User: How does this 86-residue minibinder sit on its target, the DUF695 domain-containing protein from Sulfurimonas?

Target: MIEKYINIDEDFNIEVELDINEDVQTYPWLFSLFIGSEISDEIKSEIIEIVEKKPFVKYVGMRLIDGWSELYFYSLNSKNIQNEIHSYLQQNSFKFESGVVKDTKWEFYQGNLQPSELEFFMIESQKIVAMLKEEGDDIIKEREVEHYVMFDTQTQMQRFVENVKTIGFEFKDEISSDECEYGVAVVKTHNLLYKTLYENIQELNELASKEHGYYELWSTTLVEE

Starting binder: MSPERKKALAELEAAGEKLEELVSKDAFVPVRLSPELRREMRELRRRLKHDPDPEIRKLLRALERMAGFFDGDDDDVILALYRSNN

The two are predicted to dock like this:
């Protein structure tokens, strides 16, 4: 599954292949391809096709940062990855750089392409936003948004509820049973713009973690013009 | 300019000069990156990746692009680097 997100710390665009299961350790060579301009989706697809024609090569992601398009592949072999794609890029007058380095544990993928917990919540949030927009939602309008957080104990949940009042949230409902986790819905009126969601989810996730709970996601109702 | 920022810029410049000597424009030639240079690059990345100054972070990323990437599990890694004539 290819997902797209914005790096939380640096505000640059990332594309990543998340389905990298048990075969990851079979491909120990990182091939990095850096193009000195933003590229169209058509050019990107062509590049990936050319490189993946090599046997046992896997596209794992892309970063669009500082005016560069950075494409990343893992390969079984270290040699002959580059020759066809270098020819293509030279023939089309691209400025580019590339390199091959051994990365047996996939540390580059894990540290630079794989979404953090907060980045994962934003990926899921943008799917909800996309569905709402498709149904006619005006995402710039404020509405009541319910955020769901789960805890092991009622005491932890209660402390969290008190803490989030200081950042403008209110208790809405308890979703708990004596036999399982204690969930709470807390609400705040805000819009669904990327930065607004990011800041609210970040604050809730931090306060949830302080009480050894975990943020689940959010929901809201459709708001049309 | 703070002494810390001046030091960071000097370190990035020095690292860039070392990496520039490794880059090939004529062929995709494997180059052995010394364990010392790899550790130096990892340390710079560790310290400066989250530096509050966006110019420092941008310069670090330019350095990483020139070198292809220096994260990895082995200090004695053979790599191949290439830069087009554009």
């Amino acid at each position: 599954m290819i997902e797209k997100y914005i790096n939380i710390d640096e505000d640059f665009n990332i594309e990543v292949e998340l389905d990298i299961n048990e075969d990851v350790q079979t491909y120990p060579w990182l091939f990095s391809l850096f193009i000195g301009s933003e590229i169209s989706d058509e050019i990107k697809s062509e590049i990936i096709e050319i490189v993946e024609k090599k046997p046992f090569v896997k596209y794992v992601g892309m970063r669009l940062i500082d005016g560069w398009s950075e494409l990343y592949f893992y390969s079984l072999n270290s040699k002959n990855i580059q020759n066809e794609i270098h020819s293509y890029l030279q023939q089309n007058s691209f400025k580019f750089e590339s390199g091959v380095v051994k990365d047996t544990k996939w540390e580059f993928y894990q540290g630079n392409l794989q979404p953090s917990e907060l980045e994962f919540f934003m990926i899921e949030s943008q799917k909800i936003v996309a569905m709402l927009k498709e149904e006619g939602d005006d995402i710039i309008k404020e509405r009541e948004v319910e955020h769901y957080v789960m805890f092991d104990t009622q005491t932890q949940m209660q402390r969290f509820v008190e803490n989030v009042k200081t950042i403008g949230f209110e208790f809405k409902d308890e979703i708990s049973s004596d036999e399982c986790e204690y969930g709470v819905a807390v609400v705040k009126t805000h819009n669904l713009l990327y930065k607004t969601l990011y800041e609210n989810i970040q604050e809730l996730n931090e306060l949830a973690s302080k009480e050894h709970g975990y943020y689940e996601l959010w929901s809201t109702t459709l708001v049309e013009e | 300019m703070s002494p810390e920022r001046k030091k960071a810029l000097a370190e990035l410049e020095a690292a860039g000069e070392k990496l520039e000597e490794l880059v090939s424009k004529d062929a995709f030639v494997p180059v052995r990156l010394s364990p010392e240079l790899r550790r130096e690059m990892r340390e710079l990345r560790r310290r400066l990746k989250h530096d509050p100054d966006p110019e420092i972070r941008k310069l670090l990323r330019a350095l990483e692009r020139m070198a292809g990437f220096f994260d990895g599990d082995d200090d004695d890694v053979i790599l191949a680097l290439y830069r087009s004539n554009n």

Expert: The binder's second strand pairs with a target strand, with A80, Y82 and S84 making backbone hydrogen bonds to target V100, S98 and F96. Arginines on binder helix 3 reach target E10, D66 and E70, while binder loop residues F28 and F69 rest on partly hydrophobic patches. All structures and binding outcomes here are computed, not measured.

User: If we make D71N+R83Y, do we lose affinity?

Expert: Yes, predicted affinity falls. In the starting design, D71 grazes target N112 and strand residue R83 forms a salt bridge with target E97. Tyrosine cannot supply that charge, but the variant has no reliable pose, and neither mutation can be singled out.

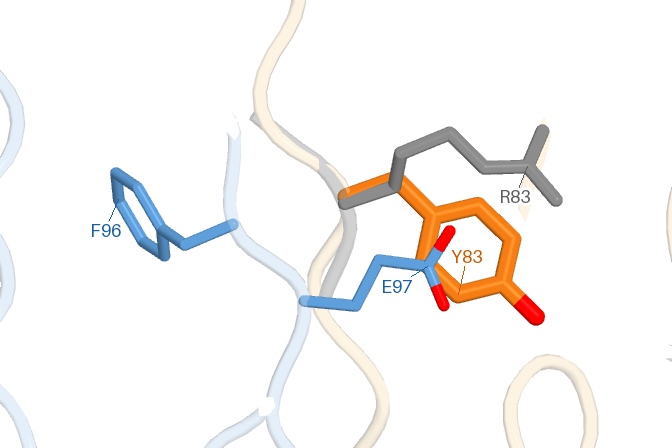
R83Y beside target F96 and E97, with the old side chain gray, the new one orange and target residues blue. The close-ups each come from a single predicted structure, whose polar contacts are dashed; the description keeps to bonds found in a majority of the models.

User: What is the expected effect of R65K+D73H?

Expert: It is expected to diminish binding greatly. R65, on helix 3, lies against target F34 and W68 and pairs with D66 and E70; loop residue D73 touches target K105. Lysine keeps the charge but lacks arginine's flat tip, which may matter beside aromatic rings. The new pose is uncertain, and D73H could also be responsible.

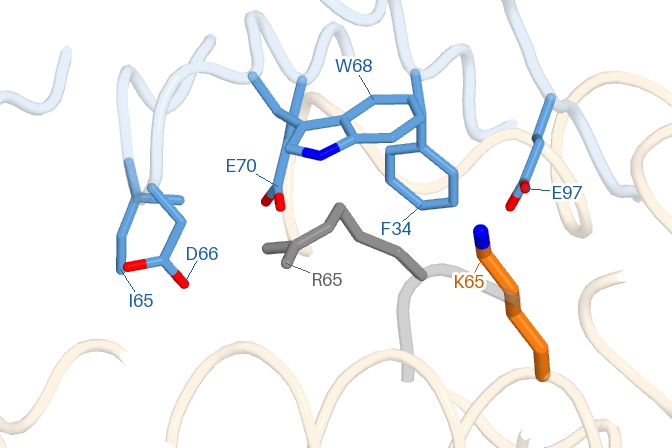
R65K overlaid on the earlier pose, near target F34, D66, W68 and E70.

User: What's the verdict on R45E+Y82M?

Expert: Unfavourable, with weaker predicted binding. R45, on helix 2, hydrogen-bonds to target N112. Y82 nestles against target H86 and F96 and hydrogen-bonds to Q90. The pair reverses a charge and removes a hydroxyl-bearing ring, leaving no dependable pose to show which matters.

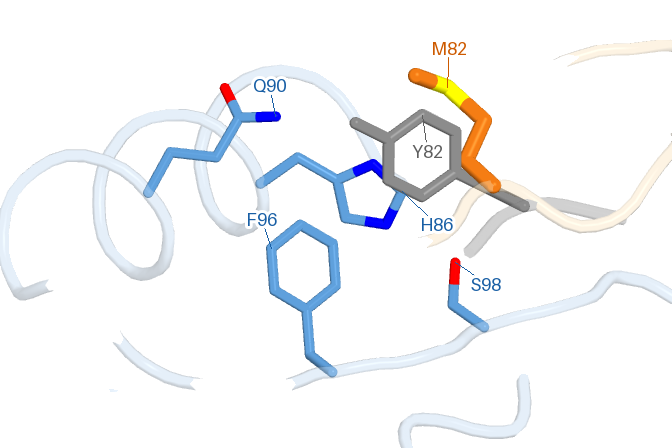
Y82M with target H86, Q90, F96 and S98.

User: Is F28V expected to be affinity-enhancing or affinity-reducing?

Expert: Expected to be neither. F28 covers target Q82, H86, G99 and V100, whereas the smaller valine only brushes Q82 and H86. New hydrogen bonds, from binder D73 to target T104 and from binder A80's backbone to target Q82, may compensate. The starting design remains the running best.

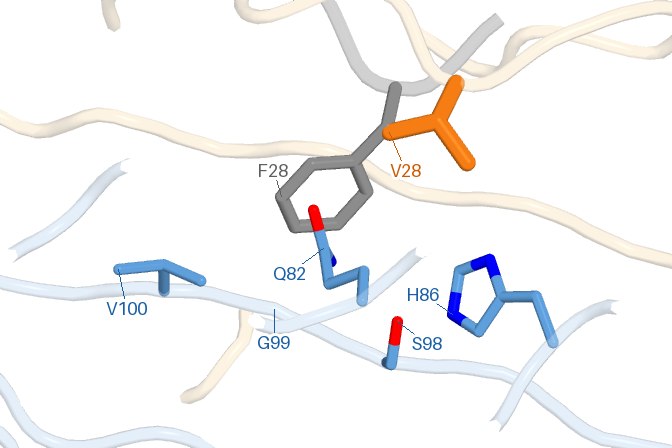
F28V with target Q82, H86, G99 and V100.

User: How would binding shift if the binder took on K49R+R83M?

Expert: It would likely weaken. Loop residue K49 only skims target E10, G111 and N112, and arginine preserves its charge. Methionine at 83 cannot form the salt bridge with target E97, a plausible cost, though this paired trial gives no trustworthy pose.

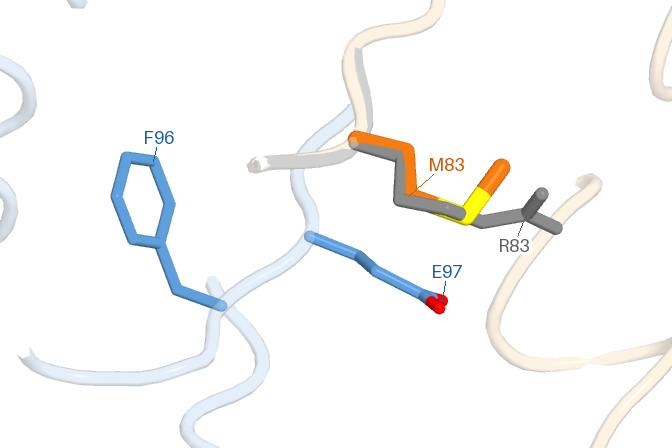
R83M beside target F96 and E97.

User: Suppose I78L+L81F were introduced. What would happen to binding?

Expert: It is predicted to improve. Both strand positions start with marginal contact, I78 near target W29 and L81 near target S98 and G99. Now L78 settles against W29 and F81 against target E97. Leucine's different branching and phenylalanine's broad ring seem to reach the surface better, though their shares are unknown. This becomes the running best.

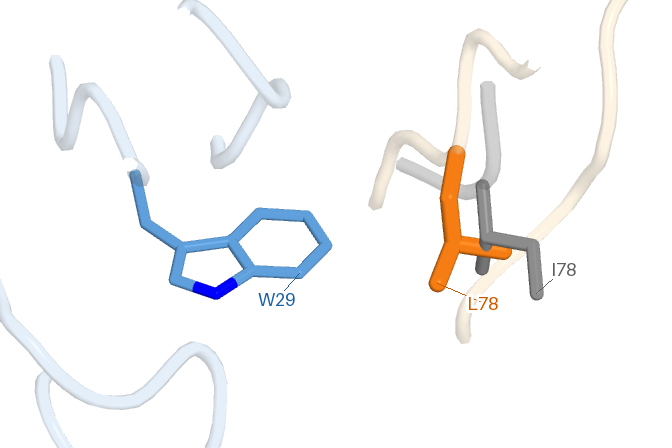
I78L beside target W29.

User: If we add N86Q, do we lose affinity?

Expert: Yes, predicted affinity drops. The binder's terminal N86 hydrogen-bonds to the backbone of target F94. Glutamine, one carbon longer, rests on target S93, F94 and K95 without that bond, suggesting that the amide's reach matters. Binder F28 also loses target G99 and V100.

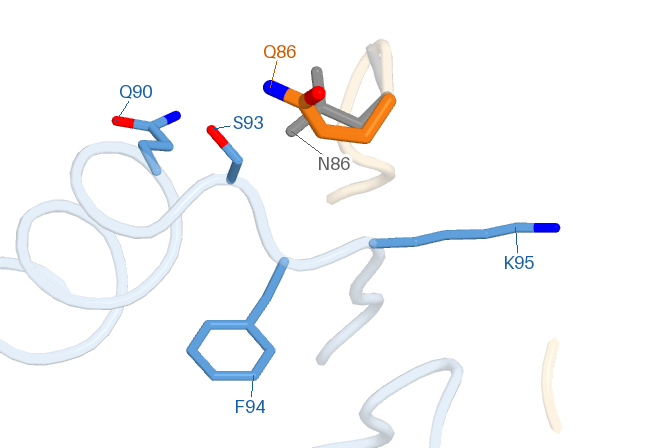
N86Q with target S93, F94 and K95.

User: What effect should we expect from F28Q+F69W?

Expert: Binding is expected to diminish. Polar Q28 retains only a glancing contact with target H86. F69 sits against target L30, D103, E107 and F108, but W69 finds no lasting partner, perhaps because it is too bulky. Both loop contacts deteriorate, so either could contribute.

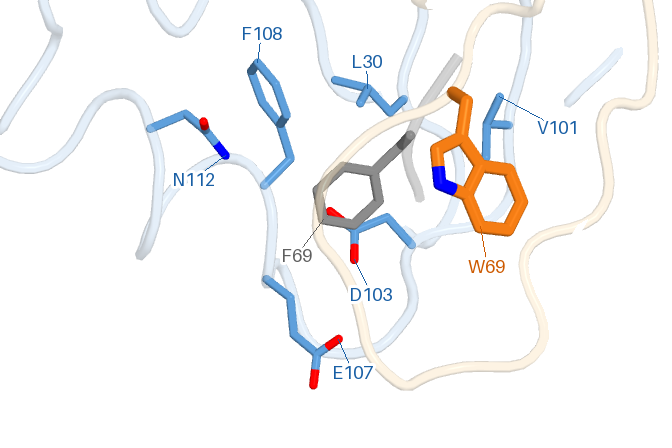
F69W with target L30, D103, E107 and F108.

User: And the verdict on Y82R+N86S?

Expert: Unfavourable in the prediction. R82 gains a salt bridge with target E97 but gives up tyrosine's contacts with H86, Q90 and F96 and the backbone bond to S98. S86 bonds to target Q90 instead of F94. The pose shifts and binder A80 loses its backbone bond to target V100, so the new charge pair apparently cannot offset poorer strand pairing.

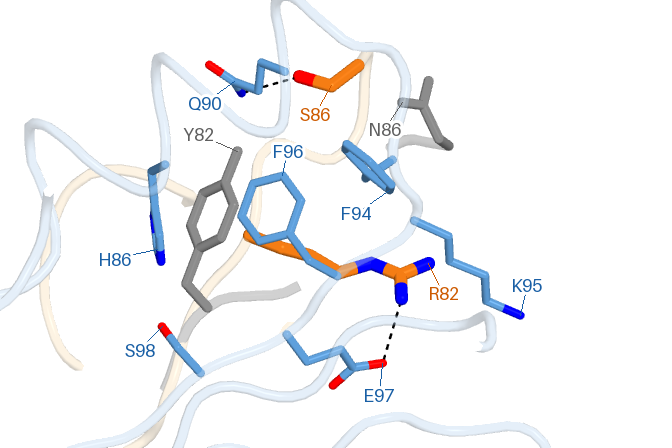
Y82R+N86S with target H86, Q90, F94, F96 and E97.

User: Would F28I be expected to enhance or reduce affinity?

Expert: Expected to reduce it. In the running best, F28 spans target Q82, H86, S98, G99 and V100; isoleucine keeps only H86, and binder F81 loses target E97. Lost coverage may contribute, but valine is tolerated in the starting design, so size alone does not explain this.

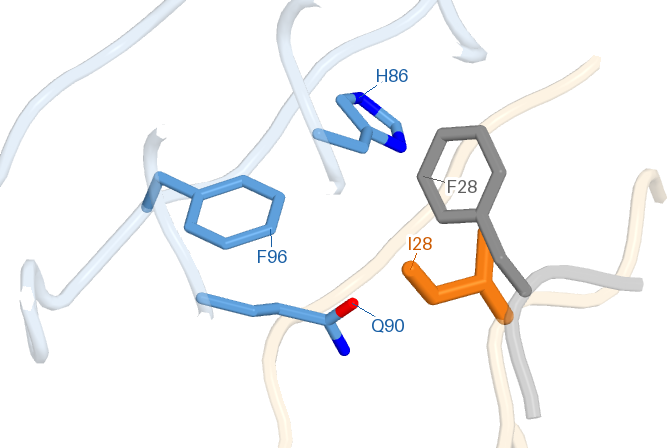
F28I near target H86, Q90 and F96, with the old binder overlaid on the new pose.

User: How would binding shift with R65M+A80F?

Expert: It would likely weaken sharply, and the pose becomes unreliable. Methionine removes the charged, flat group that R65 lays against target F34 and W68. A80 pairs with target V100 through its backbone, where a bulky ring might crowd the strands. The two effects cannot be separated.

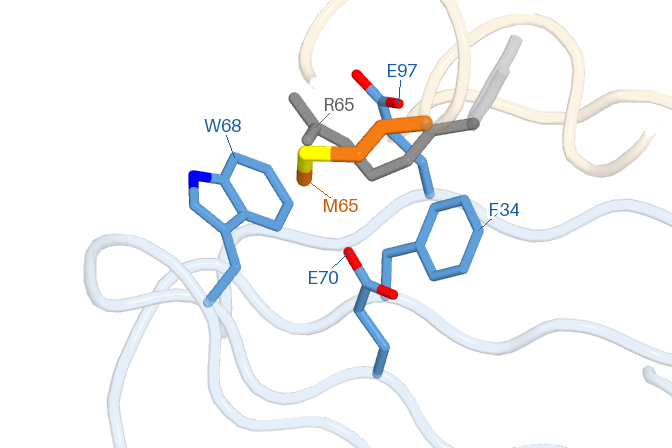
R65M with target F34, W68, E70 and E97.

User: Suppose R57L were introduced. What would happen?

Expert: Predicted binding would be much weaker. R57, on helix 3, touches target E10 and forms a salt bridge with it. Leucine is shorter and uncharged, a poor partner for glutamate, but with no credible pose the cause remains uncertain.

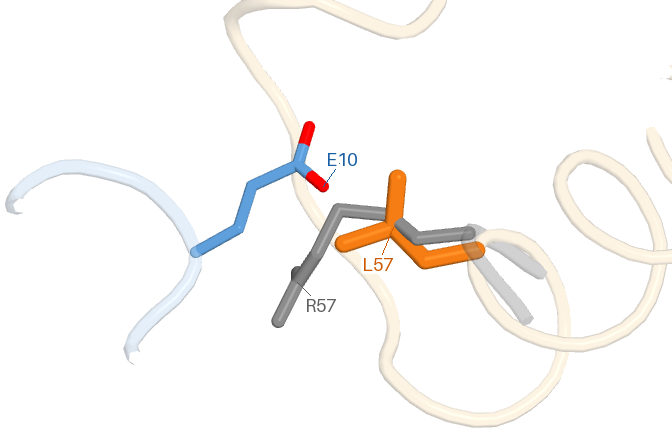
R57L beside target E10.

User: Does S84N cost us affinity?

Expert: Yes, predicted affinity falls. Just past the binder strand, S84 holds target F96's backbone through both its own backbone and its hydroxyl. Asparagine keeps the backbone pairing but loses the side-chain bond, suggesting that serine's short reach suits this spot. Binder D73 also comes close to target D103, a like charge.

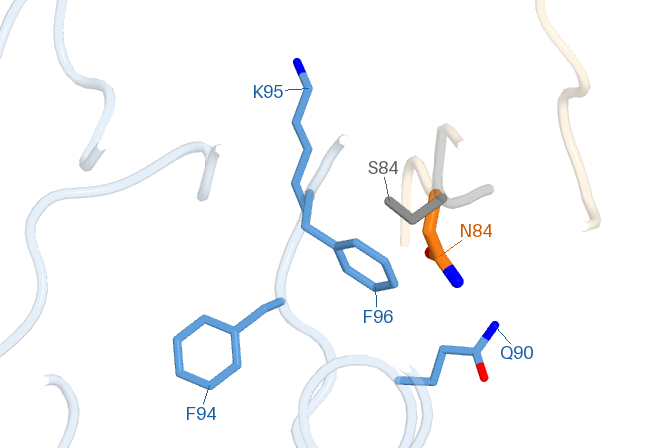
S84N with target F94, K95 and F96.

User: What is the expected effect of F28R+F69Y?

Expert: Binding is expected to diminish greatly. The pair brings a charge toward the patch around target G99 and V100, and a hydroxyl toward target L30 and F108. Either polar group could be costly to bury, but the modelled pose is too doubtful to say.

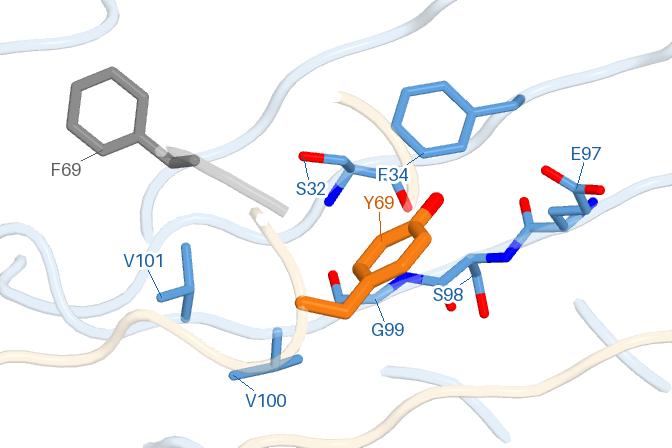
F69Y overlaid on the earlier pose, near target F34, V100 and V101.

User: What's the verdict on R83Y alone?

Expert: Unfavourable, with weaker predicted binding. Tyrosine leans on target F96, abandoning the salt bridge with E97, and binder F81 loses E97 too. This trial isolates position 83 and agrees with both earlier pairs that remove its arginine, suggesting that positive charge is useful here.

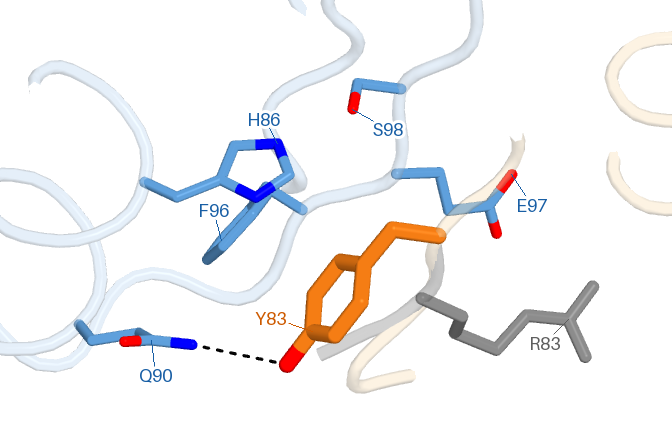
R83Y with target F96, E97 and S98.

User: Is A27D expected to enhance or reduce affinity?

Expert: Expected to enhance it greatly. Neither alanine nor aspartate at this loop position holds any steady contact with the target. Elsewhere, binder F28 gains target F31, binder F69 gains target F34, and binder L78 forms a backbone bond with target K102. Aspartate may reshape or steady the loop, but its own contacts offer no explanation. A27D joins I78L+L81F in the running best.

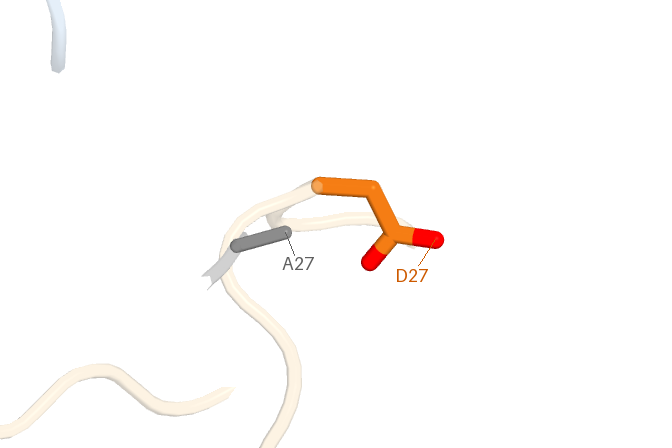
A27D, with no target residue close enough to be drawn.

User: How would binding shift if the binder took on L79I?

Expert: It would probably strengthen. Both side chains rest on target V101, but isoleucine branches near the backbone, which generally suits strands. Binder F69 trades target F34 for L30, V101 and D103. Binder R57 loses its salt bridge with target E10, so that bond alone may not explain the R57L result. L79I is carried forward.

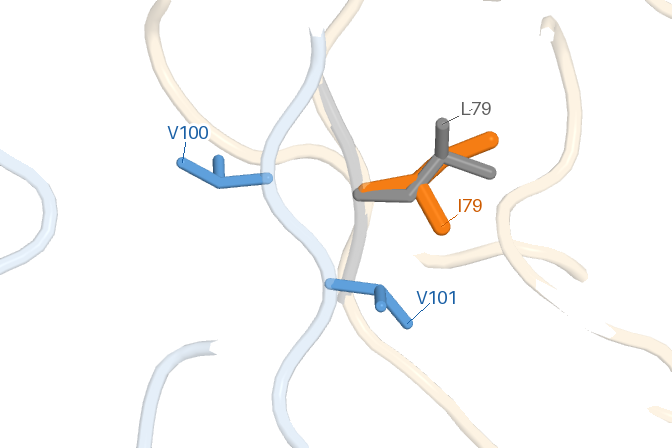
L79I beside target V100 and V101.

User: Which design comes out best overall, and what does this target want?

Expert: The best carries A27D+I78L+L79I+L81F, with a confidently modelled interface and far better predicted binding than the start.

Final binder: MSPERKKALAELEAAGEKLEELVSKDDFVPVRLSPELRREMRELRRRLKHDPDPEIRKLLRALERMAGFFDGDDDDVLIAFYRSNN

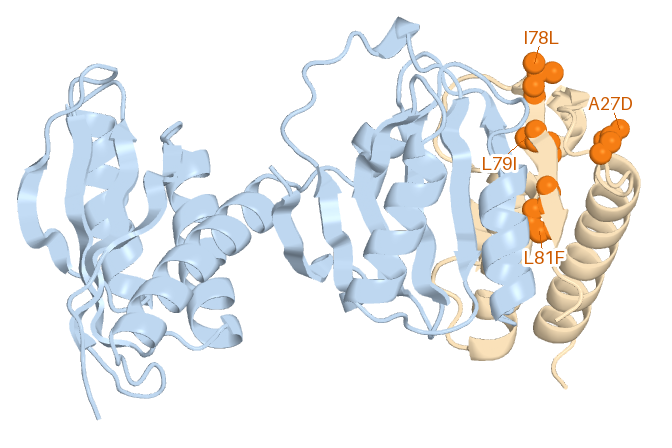
The final complex, with the target pale blue, the binder pale orange and changed side chains as orange spheres.

The predictions favor a binder strand paired with target F96 through K102, using backbone bonds from binder positions 78, 80, 82 and 84. Along it, they favor hydrophobic L78 against target W29, branched I79 against V101, and aromatic F81 with positive R83 at E97, although L78 and F81 are tested only together. Y82 offers a ring to target H86 and F96 and a hydroxyl to Q90, while short, polar S84 and N86 suit the strand's end.

Around the strand, they favor phenylalanine at binder 28 and 69, aspartate at 27, and arginine at 57 and 65, with R65 meeting target F34, W68 and E97. The case for F69, Y82 and R65 rests on contacts and paired mutations. They disfavor removing the charge at 57 or 83, lengthening 84 or 86, and combinations that disturb the strand pairing or put polar groups in place of the loop phenylalanines.